# Changing a nanobody against the YcgL domain-containing protein CVV10_02780

The target is the YcgL domain-containing protein CVV10_02780 from Gammaproteobacteria.

Target sequence: MDDKRLLCTVYRSPKREGMYLYVRKDADLGELPEGLRKVFGAPALAMNLLLHAGRPLARVPVETVMTAIREQGFYLQMPPAESEPPLPLARNPDDA

Starting nanobody, numbered sequentially rather than by an antibody scheme: QVQLVESGGGLVQAGGSLRLSCAASGFTSDDYIMGWYRQAPGKEREFVAAIFGDGSGDYYADSVKGRFTISRDNAKNTVYLQMNSLKPEDTAVYYCAVLIDDPDDSDRGVMYWGQGTQVTVSS

Computed backbone of the complex, before any changes:
């Protein structure tokens, strides 16, 4: 049961709107790859989310995000192409 | 002017392999994130793999881990996606993307997308 849920923290990039970083809650951000940190900039807290199959995400299957966090320590949501409308972090987001 | 030039898409039988290439030009910095997304008919675009330009790491979607390998040519801004053990569910348009600092404002990131290349895996 607990391996079907993952409490994560979502950060937004100050350098690029629409780019978000998902990590485990309480992750040490200093352990992230230097190349990621350089491009992302100083992380700004967006929200905490409990990830599970019943919480769809706007742009990517939730299972993809959970697997990336568990196996690689993070998931980076790249911003959309300019020809696509902006989407929220989740279909029913609580963030502003 | 930043440009992304994709190649390597096509038709392949299940179990086969393809290698996608994305040549990025118009910048010299290694401070970028470059990767691949894909979009199957009737589905939303999904992340496949990404790599950091400075060699500090890469990461993969769960559905392709162990079968796909992203790599970078250290001498060029070219990223490859080696796709092995292909399955019909890998059929999609594959998009290359790169995020780098705006050449006019290093505090701002700008993302560029390729036009996409079709990969079709027949059973």
């Amino acid at each position: 049961m607990d391996d079907k849920r993952l409490l994560c923290t979502v950060y937004r990039s100050p350098k690029r709107e629409g780019m978000y970083l998902y990590v485990r809650k309480d992750a040490d951000l200093g352990e992230l790859p230097e190349g990621l940190r350089k491009v992302f900039g100083a992380p700004a807290l967006a929200m905490n989310l409990l990830l599970h199959a019943g919480r769809p995400l706007a742009r990517v299957p939730v299972e993809t995000v959970m697997t990336a966090i568990r196996e690689q320590g993070f998931y980076l949501q790249m911003p959309p192409a300019e020809s696509e409308p902006p989407l929220p972090l989740a279909r029913n987001p609580d963030d502003a | 002017q930043v440009q992304l030039v994709e190649s390597g898409g096509g038709l392949v039988q299940a179990g086969g392999s393809l290698r996608l290439s994305c040549a990025a030009s118009g910048f010299t910095s290694d401070d970028y994130i470059m990767g691949w997304y894909r979009q199957a008919p009737g589905k939303e675009r999904e992340f496949v793999a990404a790599i950091f330009g400075d060699g500090s790491g890469d990461y993969y979607a769960d559905s392709v881990k162990g079968r796909f390998t992203i790599s970078r040519d250290n001498a060029k801004n070219t990223v490859y996606l080696q796709m092995n053990s292909l399955k019909p569910e890998d059929t999609a348009v594959y998009y290359c993307a790169v995020l780098i600092d705006d050449p006019d404002d290093s505090d701002r990131g700008v993302m560029y997308w390729g036009q996409g290349t079709q990969v079709t895996v027949s059973s």

All structures and binding outcomes described here are computed predictions, and none has been measured.

## 1. Ile100→Leu

The starting nanobody is the first template, the design to which changes are made. In its CDR3 loop, Ile100→Leu alters a residue that has no steady contact with the target.

The design scores below the template, and the model cannot place it on the target with confidence. The contacts do not explain this, though isoleucine's branch near the backbone may help shape the loop.

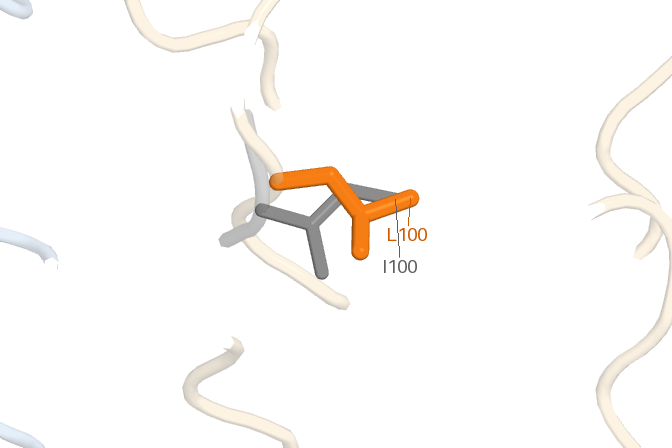
Ile100→Leu, with the old side chain gray and the new one orange; target residues, blue in close-ups, are too distant to appear here. Each close-up shows one of several predicted models, with close polar atoms joined by dashes; only those that persist from model to model count as bonds in the text.

## 2. Arg108→Val and Val110→Phe

Two CDR3 changes come together, Arg108→Val and Val110→Phe. The old residues only graze the target, at Lys15 and Arg16 respectively.

Predicted affinity decreases, and neither change is kept. Val108 still brushes target Lys15, while Phe110 finds no steady partner. The added hydrophobic surface seems to buy no packing, but the loss cannot be assigned to either change alone.

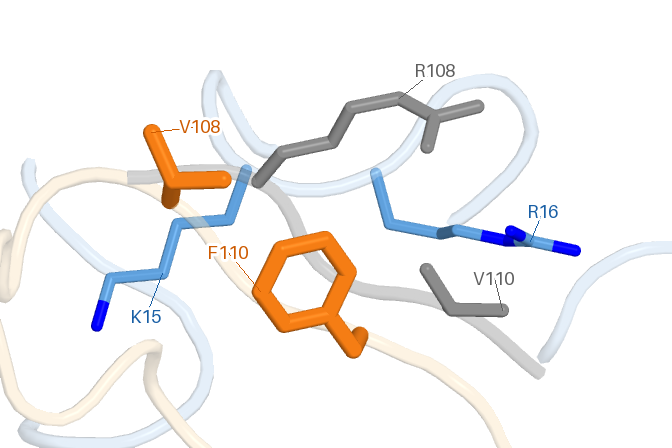
Arg108→Val and Val110→Phe beside target Lys15 and Arg16.

## 3. Met111→Arg

Met111→Arg puts a positive charge where a CDR3 methionine rests against target Met78 and Pro79.

This is a far poorer predicted binder, with no reliable placement on the target. Both side chains are long and flexible, but arginine's charged tip is costly to remove from water, and this nonpolar patch probably offers little in return.

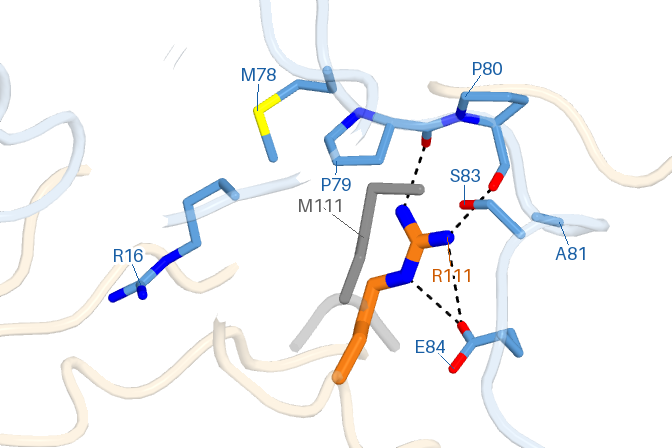
Met111→Arg with target residues including Arg16, Met78, Pro79 and Glu84.

## 4. Leu99→Lys

Binder Leu99, in CDR3, nestles among target Arg16, Met19, Val39 and Met78. The change is Leu99→Lys.

Predicted affinity decreases sharply, and the binding arrangement becomes uncertain. A likely reason is that lysine would bury a charge among mostly hydrophobic neighbors, close to the like charge of target Arg16.

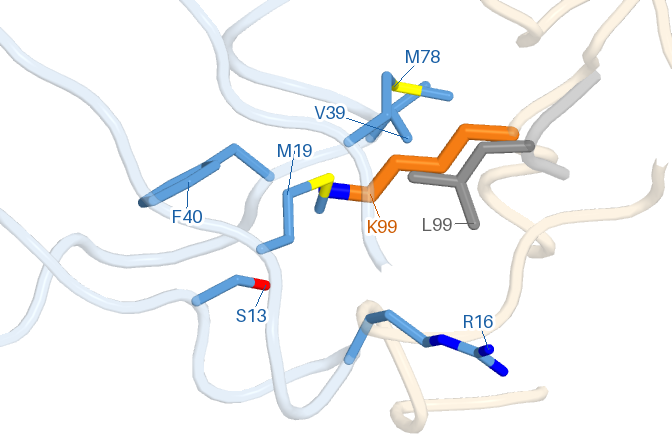
Leu99→Lys laid onto the template's pose, with target residues including Arg16, Met19, Val39 and Met78.

## 5. Asp107→Glu

Asp107→Glu lengthens an acidic CDR3 side chain that lies at the fringe of target Pro14 and Lys15.

The design scores about level with the template, which stays as it is. Glu107 keeps the same faint contacts, and elsewhere binder Ser56 comes to lie against target Glu34. With the charge preserved, an extra methylene at this edge apparently matters little.

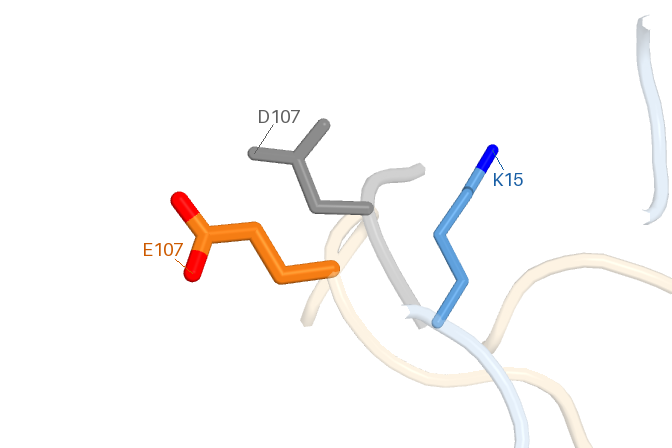
Asp107→Glu near target Lys15.

## 6. Tyr32→Trp

In CDR1, Tyr32→Trp enlarges an aromatic residue that makes only glancing contact with target Val39.

Predicted affinity is essentially unchanged, and the template keeps tyrosine. Trp32 touches target Val39 just as lightly, so the larger ring seems to add no useful interface.

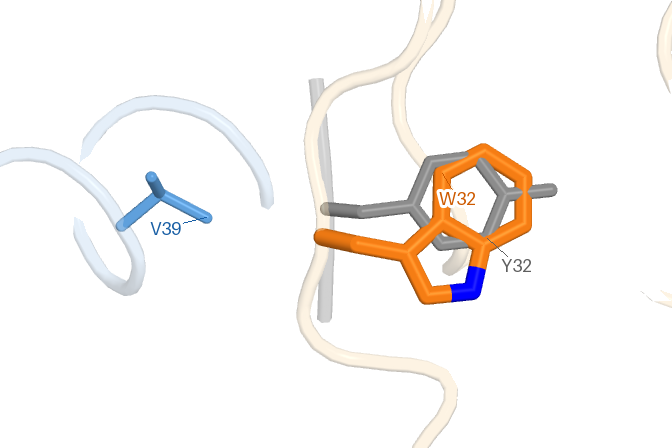
Tyr32→Trp beside target Val39.

## 7. Tyr32→Ala and Asp107→Ser

Tyr32→Ala removes the CDR1 ring that skims target Val39, while Asp107→Ser removes the CDR3 charge near target Pro14 and Lys15.

The pair scores below the template and yields no trustworthy bound structure. Such slight contacts do not account for the loss. Either old residue might support its own loop, but this design cannot separate them.

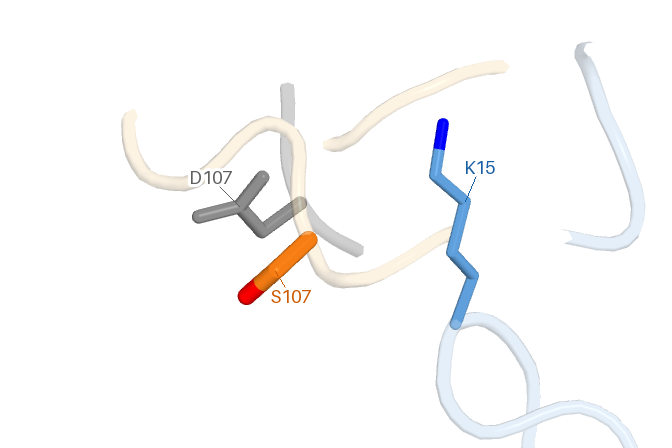
Asp107→Ser near target Lys15.

## 8. Asp101→Gln

Binder Asp101, in CDR3, forms a salt bridge with target Lys15. Asp101→Gln makes the side chain longer and neutral.

The result is a poorer predicted binder. Gln101 merely brushes target Lys15 and Lys38, and a new backbone hydrogen bond from binder Asp58 to target Gln72 does not compensate. The lost charge pairing is the likely cause.

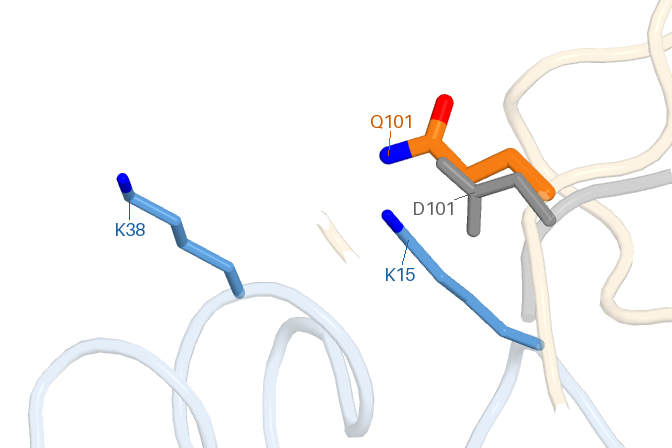
Asp101→Gln with target Lys15 and Lys38.

## 9. Tyr59→Phe and Arg108→Lys

Tyr59→Phe removes the hydroxyl from a CDR2 ring lying against target Phe74 and Leu76. Alongside it, Arg108→Lys keeps a positive charge at the CDR3 position that grazes target Lys15.

This design scores above the template and replaces it, so both changes carry forward. Phe59 now sits against target Leu76 and Met78, while Lys108 has only faint contact with target Pro14 and Lys15. A wholly nonpolar ring plausibly suits the leucine and methionine surface better, although neither change is tested alone.

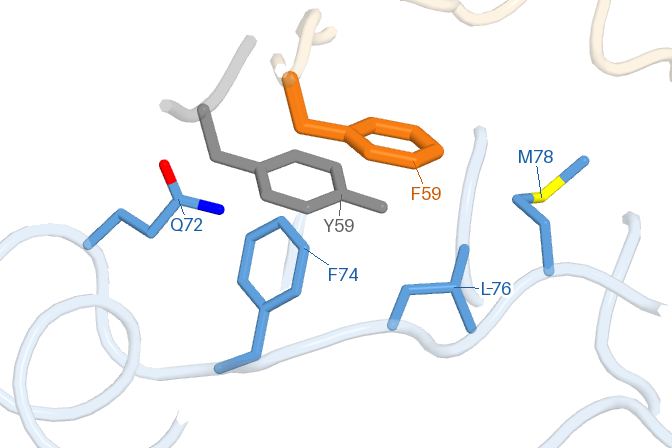
Tyr59→Phe among target Gln72, Phe74, Leu76 and Met78.

## 10. Phe52→Gln and Asp107→Trp

Phe52→Gln replaces a CDR2 ring that covers target Pro33, Gly35, Leu36 and Leu76 in the new template. Asp107→Trp adds bulk where CDR3 lightly meets target Pro14 and Lys15.

The design scores far below the template, and the model finds no convincing way to dock it. Trading a well-packed ring for a polar amide is the more obvious suspect, but the tryptophan may also contribute.

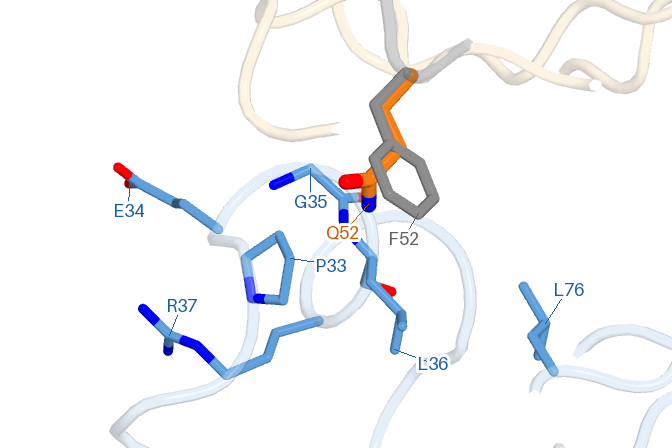
Phe52→Gln laid onto the template's pose, with target Pro33 through Arg37 and Leu76.

## 11. Tyr32→Trp

Tyr32→Trp returns, now on the template carrying Phe59 and Lys108. The CDR1 tyrosine still only skims target Val39.

This time predicted affinity decreases. Trp32 keeps the same marginal contact, so the contacts leave the difference from design 6 unexplained. A change that is neutral in one background need not be neutral in another.

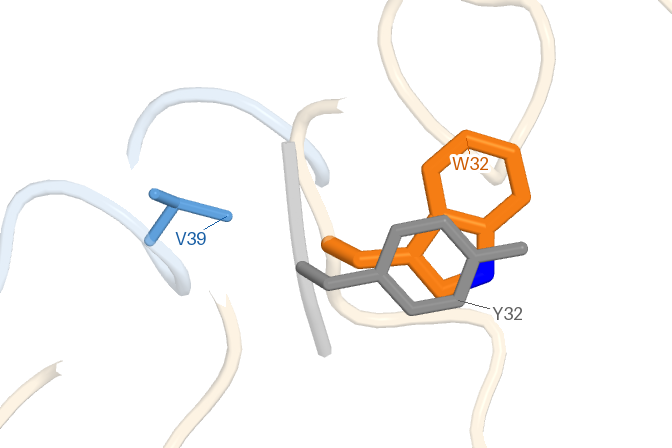
Tyr32→Trp next to target Val39.

## 12. Phe59→Trp and Lys108→Glu

Phe59→Trp enlarges the CDR2 ring resting on target Leu76 and Met78. Lys108→Glu reverses a CDR3 charge at the edge of target Pro14 and Lys15.

Together they make a poorer predicted binder. Trp59 keeps the old partners, reaches target Tyr75 and hydrogen-bonds to the backbone of target Leu76. Binder Phe52 gains target Phe74, while Glu108 brushes target Lys15 without forming a salt bridge. The larger ring or the reversed charge may carry a cost that these contacts do not reveal.

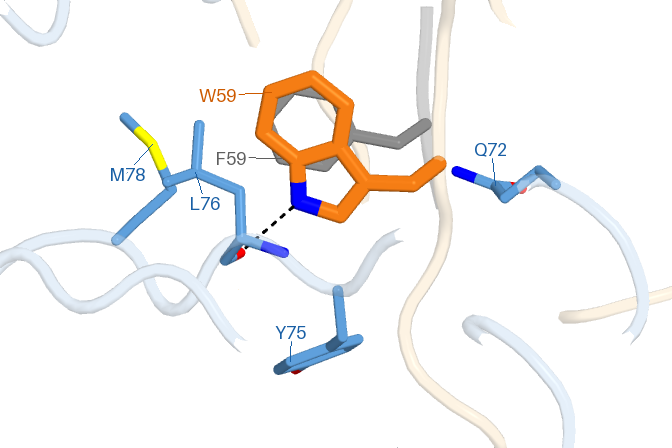
Phe59→Trp with target Gln72, Tyr75, Leu76 and Met78.

## 13. Tyr32→Ile and Phe59→Trp

Here Phe59→Trp is paired with Tyr32→Ile. In the template, Phe59 lies on target Leu76 and Met78, and Tyr32 just reaches target Val39.

The design scores below the template. Trp59 spreads across target Phe74, Tyr75, Leu76 and Met78 and again bonds to the Leu76 backbone, while Ile32 stays marginal. Target Val39 trades binder Leu99 for Phe52, Leu99 picks up target Met78, and binder Asp31 loses its salt bridge to target Lys38.

Both Trp59 designs lose despite richer contacts at that position. The ring may be too large to fit without shifting its neighbors, though each design carries a second change.

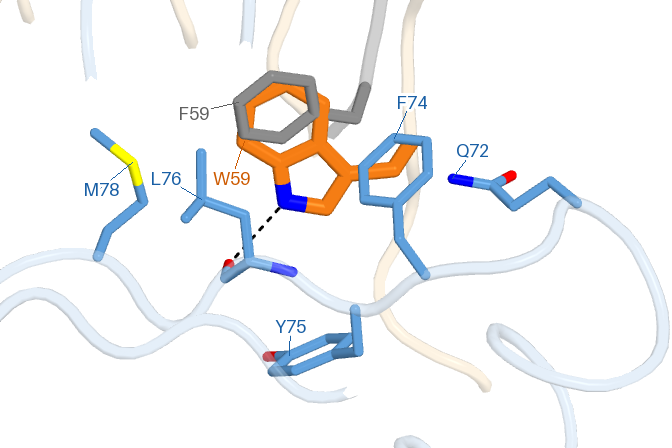
Phe59→Trp with target Gln72, Phe74, Tyr75, Leu76 and Met78.

## 14. Gly109→Leu

Binder Gly109, in CDR3, holds target Lys15 through a backbone-to-backbone hydrogen bond. Gly109→Leu gives this position a branched hydrophobic side chain.

Predicted affinity increases greatly, and this design becomes the template. Leu109 keeps that bond, adds one from its backbone to target Arg16, and fits against target Lys15, Arg16 and Val39. Binder Leu99 gives up target Val39 and gains Pro79, while binder Phe52 gains target Phe74.

The leucine probably fills space that glycine leaves empty. Lysine and arginine have long hydrocarbon stems beneath their charged tips, so together with a valine they can cradle a nonpolar side chain.

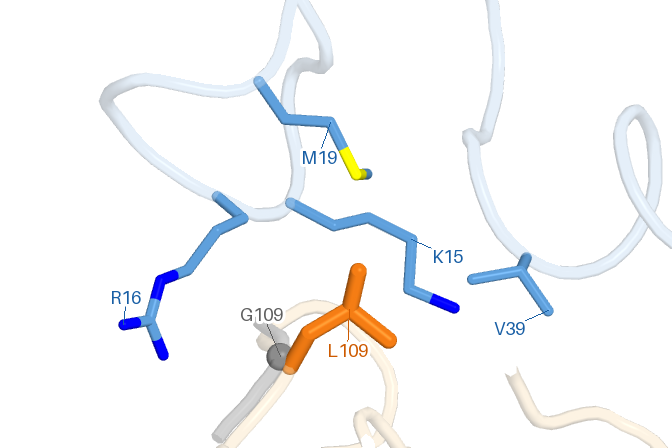
Gly109→Leu among target Lys15, Arg16, Met19 and Val39.

## 15. Ser106→Lys

Ser106→Lys places a long, charged side chain on a CDR3 residue whose backbone hydrogen-bonds to target Lys15.

Predicted affinity holds about steady, and the change is not adopted. Lys106 makes the same bond. Because the contact runs through the main chain, the side chain probably has little influence.

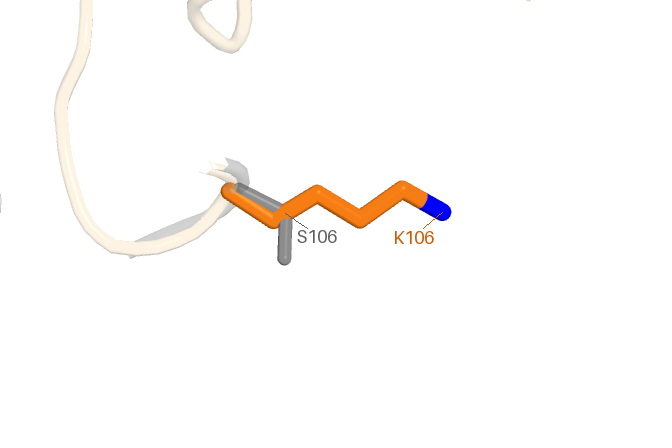
Ser106→Lys, with no target residue near enough to be drawn.

## 16. Met111→Gly

Met111→Gly strips away the CDR3 side chain that, in the current template, leans on target Pro79.

The design is a poorer predicted binder. Gly111 has only a faint contact with target Arg16. Binder Phe52 loses target Phe74, binder Leu99 loses target Met19, and the backbone bond from Leu109 to target Arg16 disappears. Taken with design 3, this suggests that methionine supplies nonpolar bulk that helps seat the wider interface.

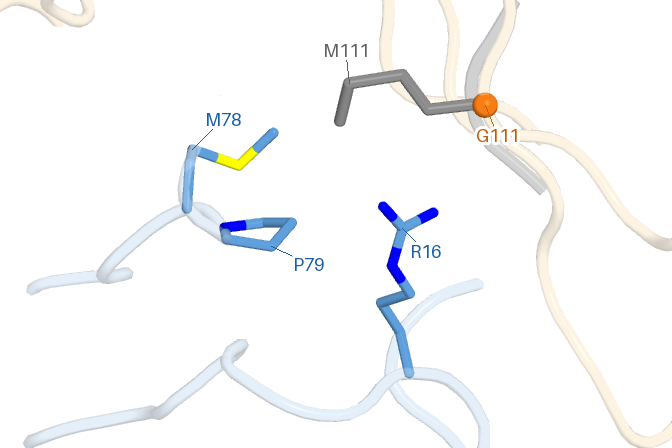
Met111→Gly with target Arg16, Met78 and Pro79.

## 17. Lys108→Tyr

Lys108→Tyr exchanges a charge for an aromatic ring at a CDR3 position that scarcely meets target Lys15.

It scores about the same as the template, which keeps lysine. Tyr108 is equally peripheral to target Lys15, suggesting that a positive charge is not required here.

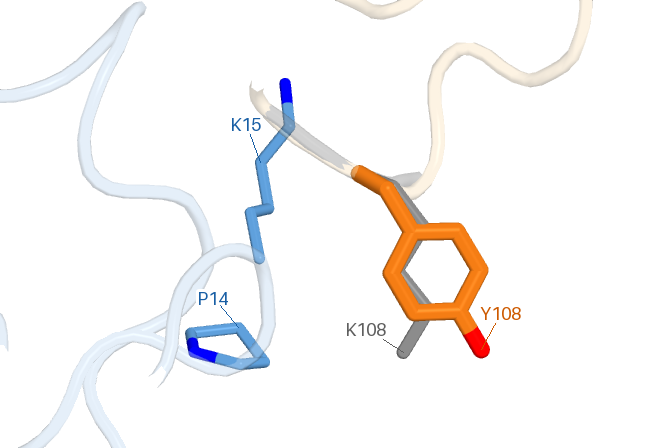
Lys108→Tyr near target Pro14 and Lys15.

## 18. Ile33→Ala and Asp101→Ser

Ile33→Ala trims a CDR1 side chain that presses against target Val39 and Met78. Asp101→Ser removes the CDR3 carboxylate paired with target Lys15.

Predicted affinity decreases, and both changes are dropped. Ala33 and Ser101 hardly reach the old partners. Binder Phe52 also loses target Phe74, and the backbone bonds from binder Asp58 to target Gln72 and from binder Ser106 to target Lys15 are gone. Design 8 suggests that the salt bridge matters; the lost isoleucine packing may add to the cost.

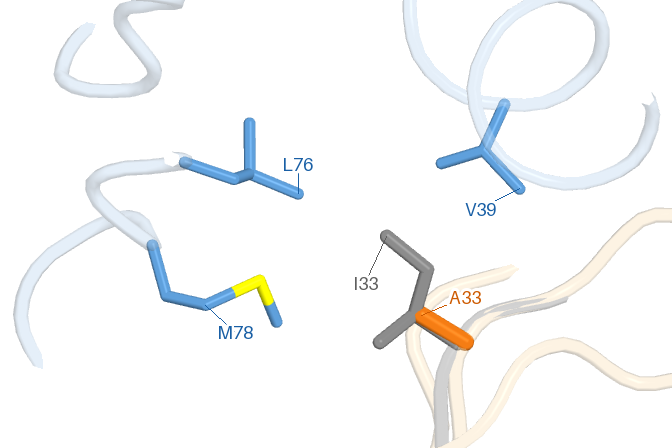
Ile33→Ala with target Val39, Leu76 and Met78.

## What this target wants from a binder

The best design is design 14, which carries Tyr59→Phe, Arg108→Lys and Gly109→Leu. It scores far above the starting nanobody, and its interface is predicted with confidence.

Final sequence: QVQLVESGGGLVQAGGSLRLSCAASGFTSDDYIMGWYRQAPGKEREFVAAIFGDGSGDFYADSVKGRFTISRDNAKNTVYLQMNSLKPEDTAVYYCAVLIDDPDDSDKLVMYWGQGTQVTVSS

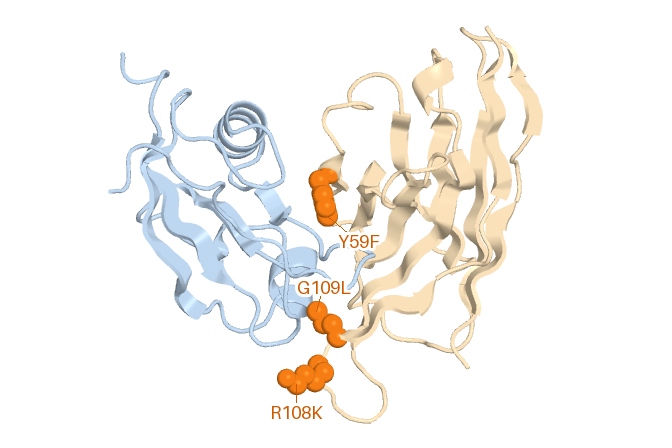
The whole final complex, with the target pale blue, the binder pale orange and the side chains that differ from the start as orange spheres.

The predictions favor well-fitted nonpolar side chains across the interface. The clearest case is leucine at binder position 109, against target Lys15, Arg16 and Val39. Binder Leu99 and Met111 cover the patch formed by target Met19 and Pro79. Phenylalanines at binder positions 52 and 59, with Ile33, cover the surface around target Leu36, Val39, Phe74, Leu76 and Met78, although the evidence for these three comes from paired changes.

Among polar contacts, the predictions favor an acidic residue at binder position 101 to pair with target Lys15, which also bonds to the binder backbone at 106 and 109. The best design retains the salt bridge from binder Asp31 to target Lys38 as well, though that position is never changed. Binder positions 106, 107 and 108 each tolerate at least one substitution.

The predictions disfavor a positive charge at binder position 99 or 111, removal of the side chain at 111, and neutralizing Asp101. They more tentatively disfavor glutamine at 52 and tryptophan at 59. They also favor leaving binder Tyr32 and Ile100 alone, since even residues with little target contact can lower predicted affinity when changed.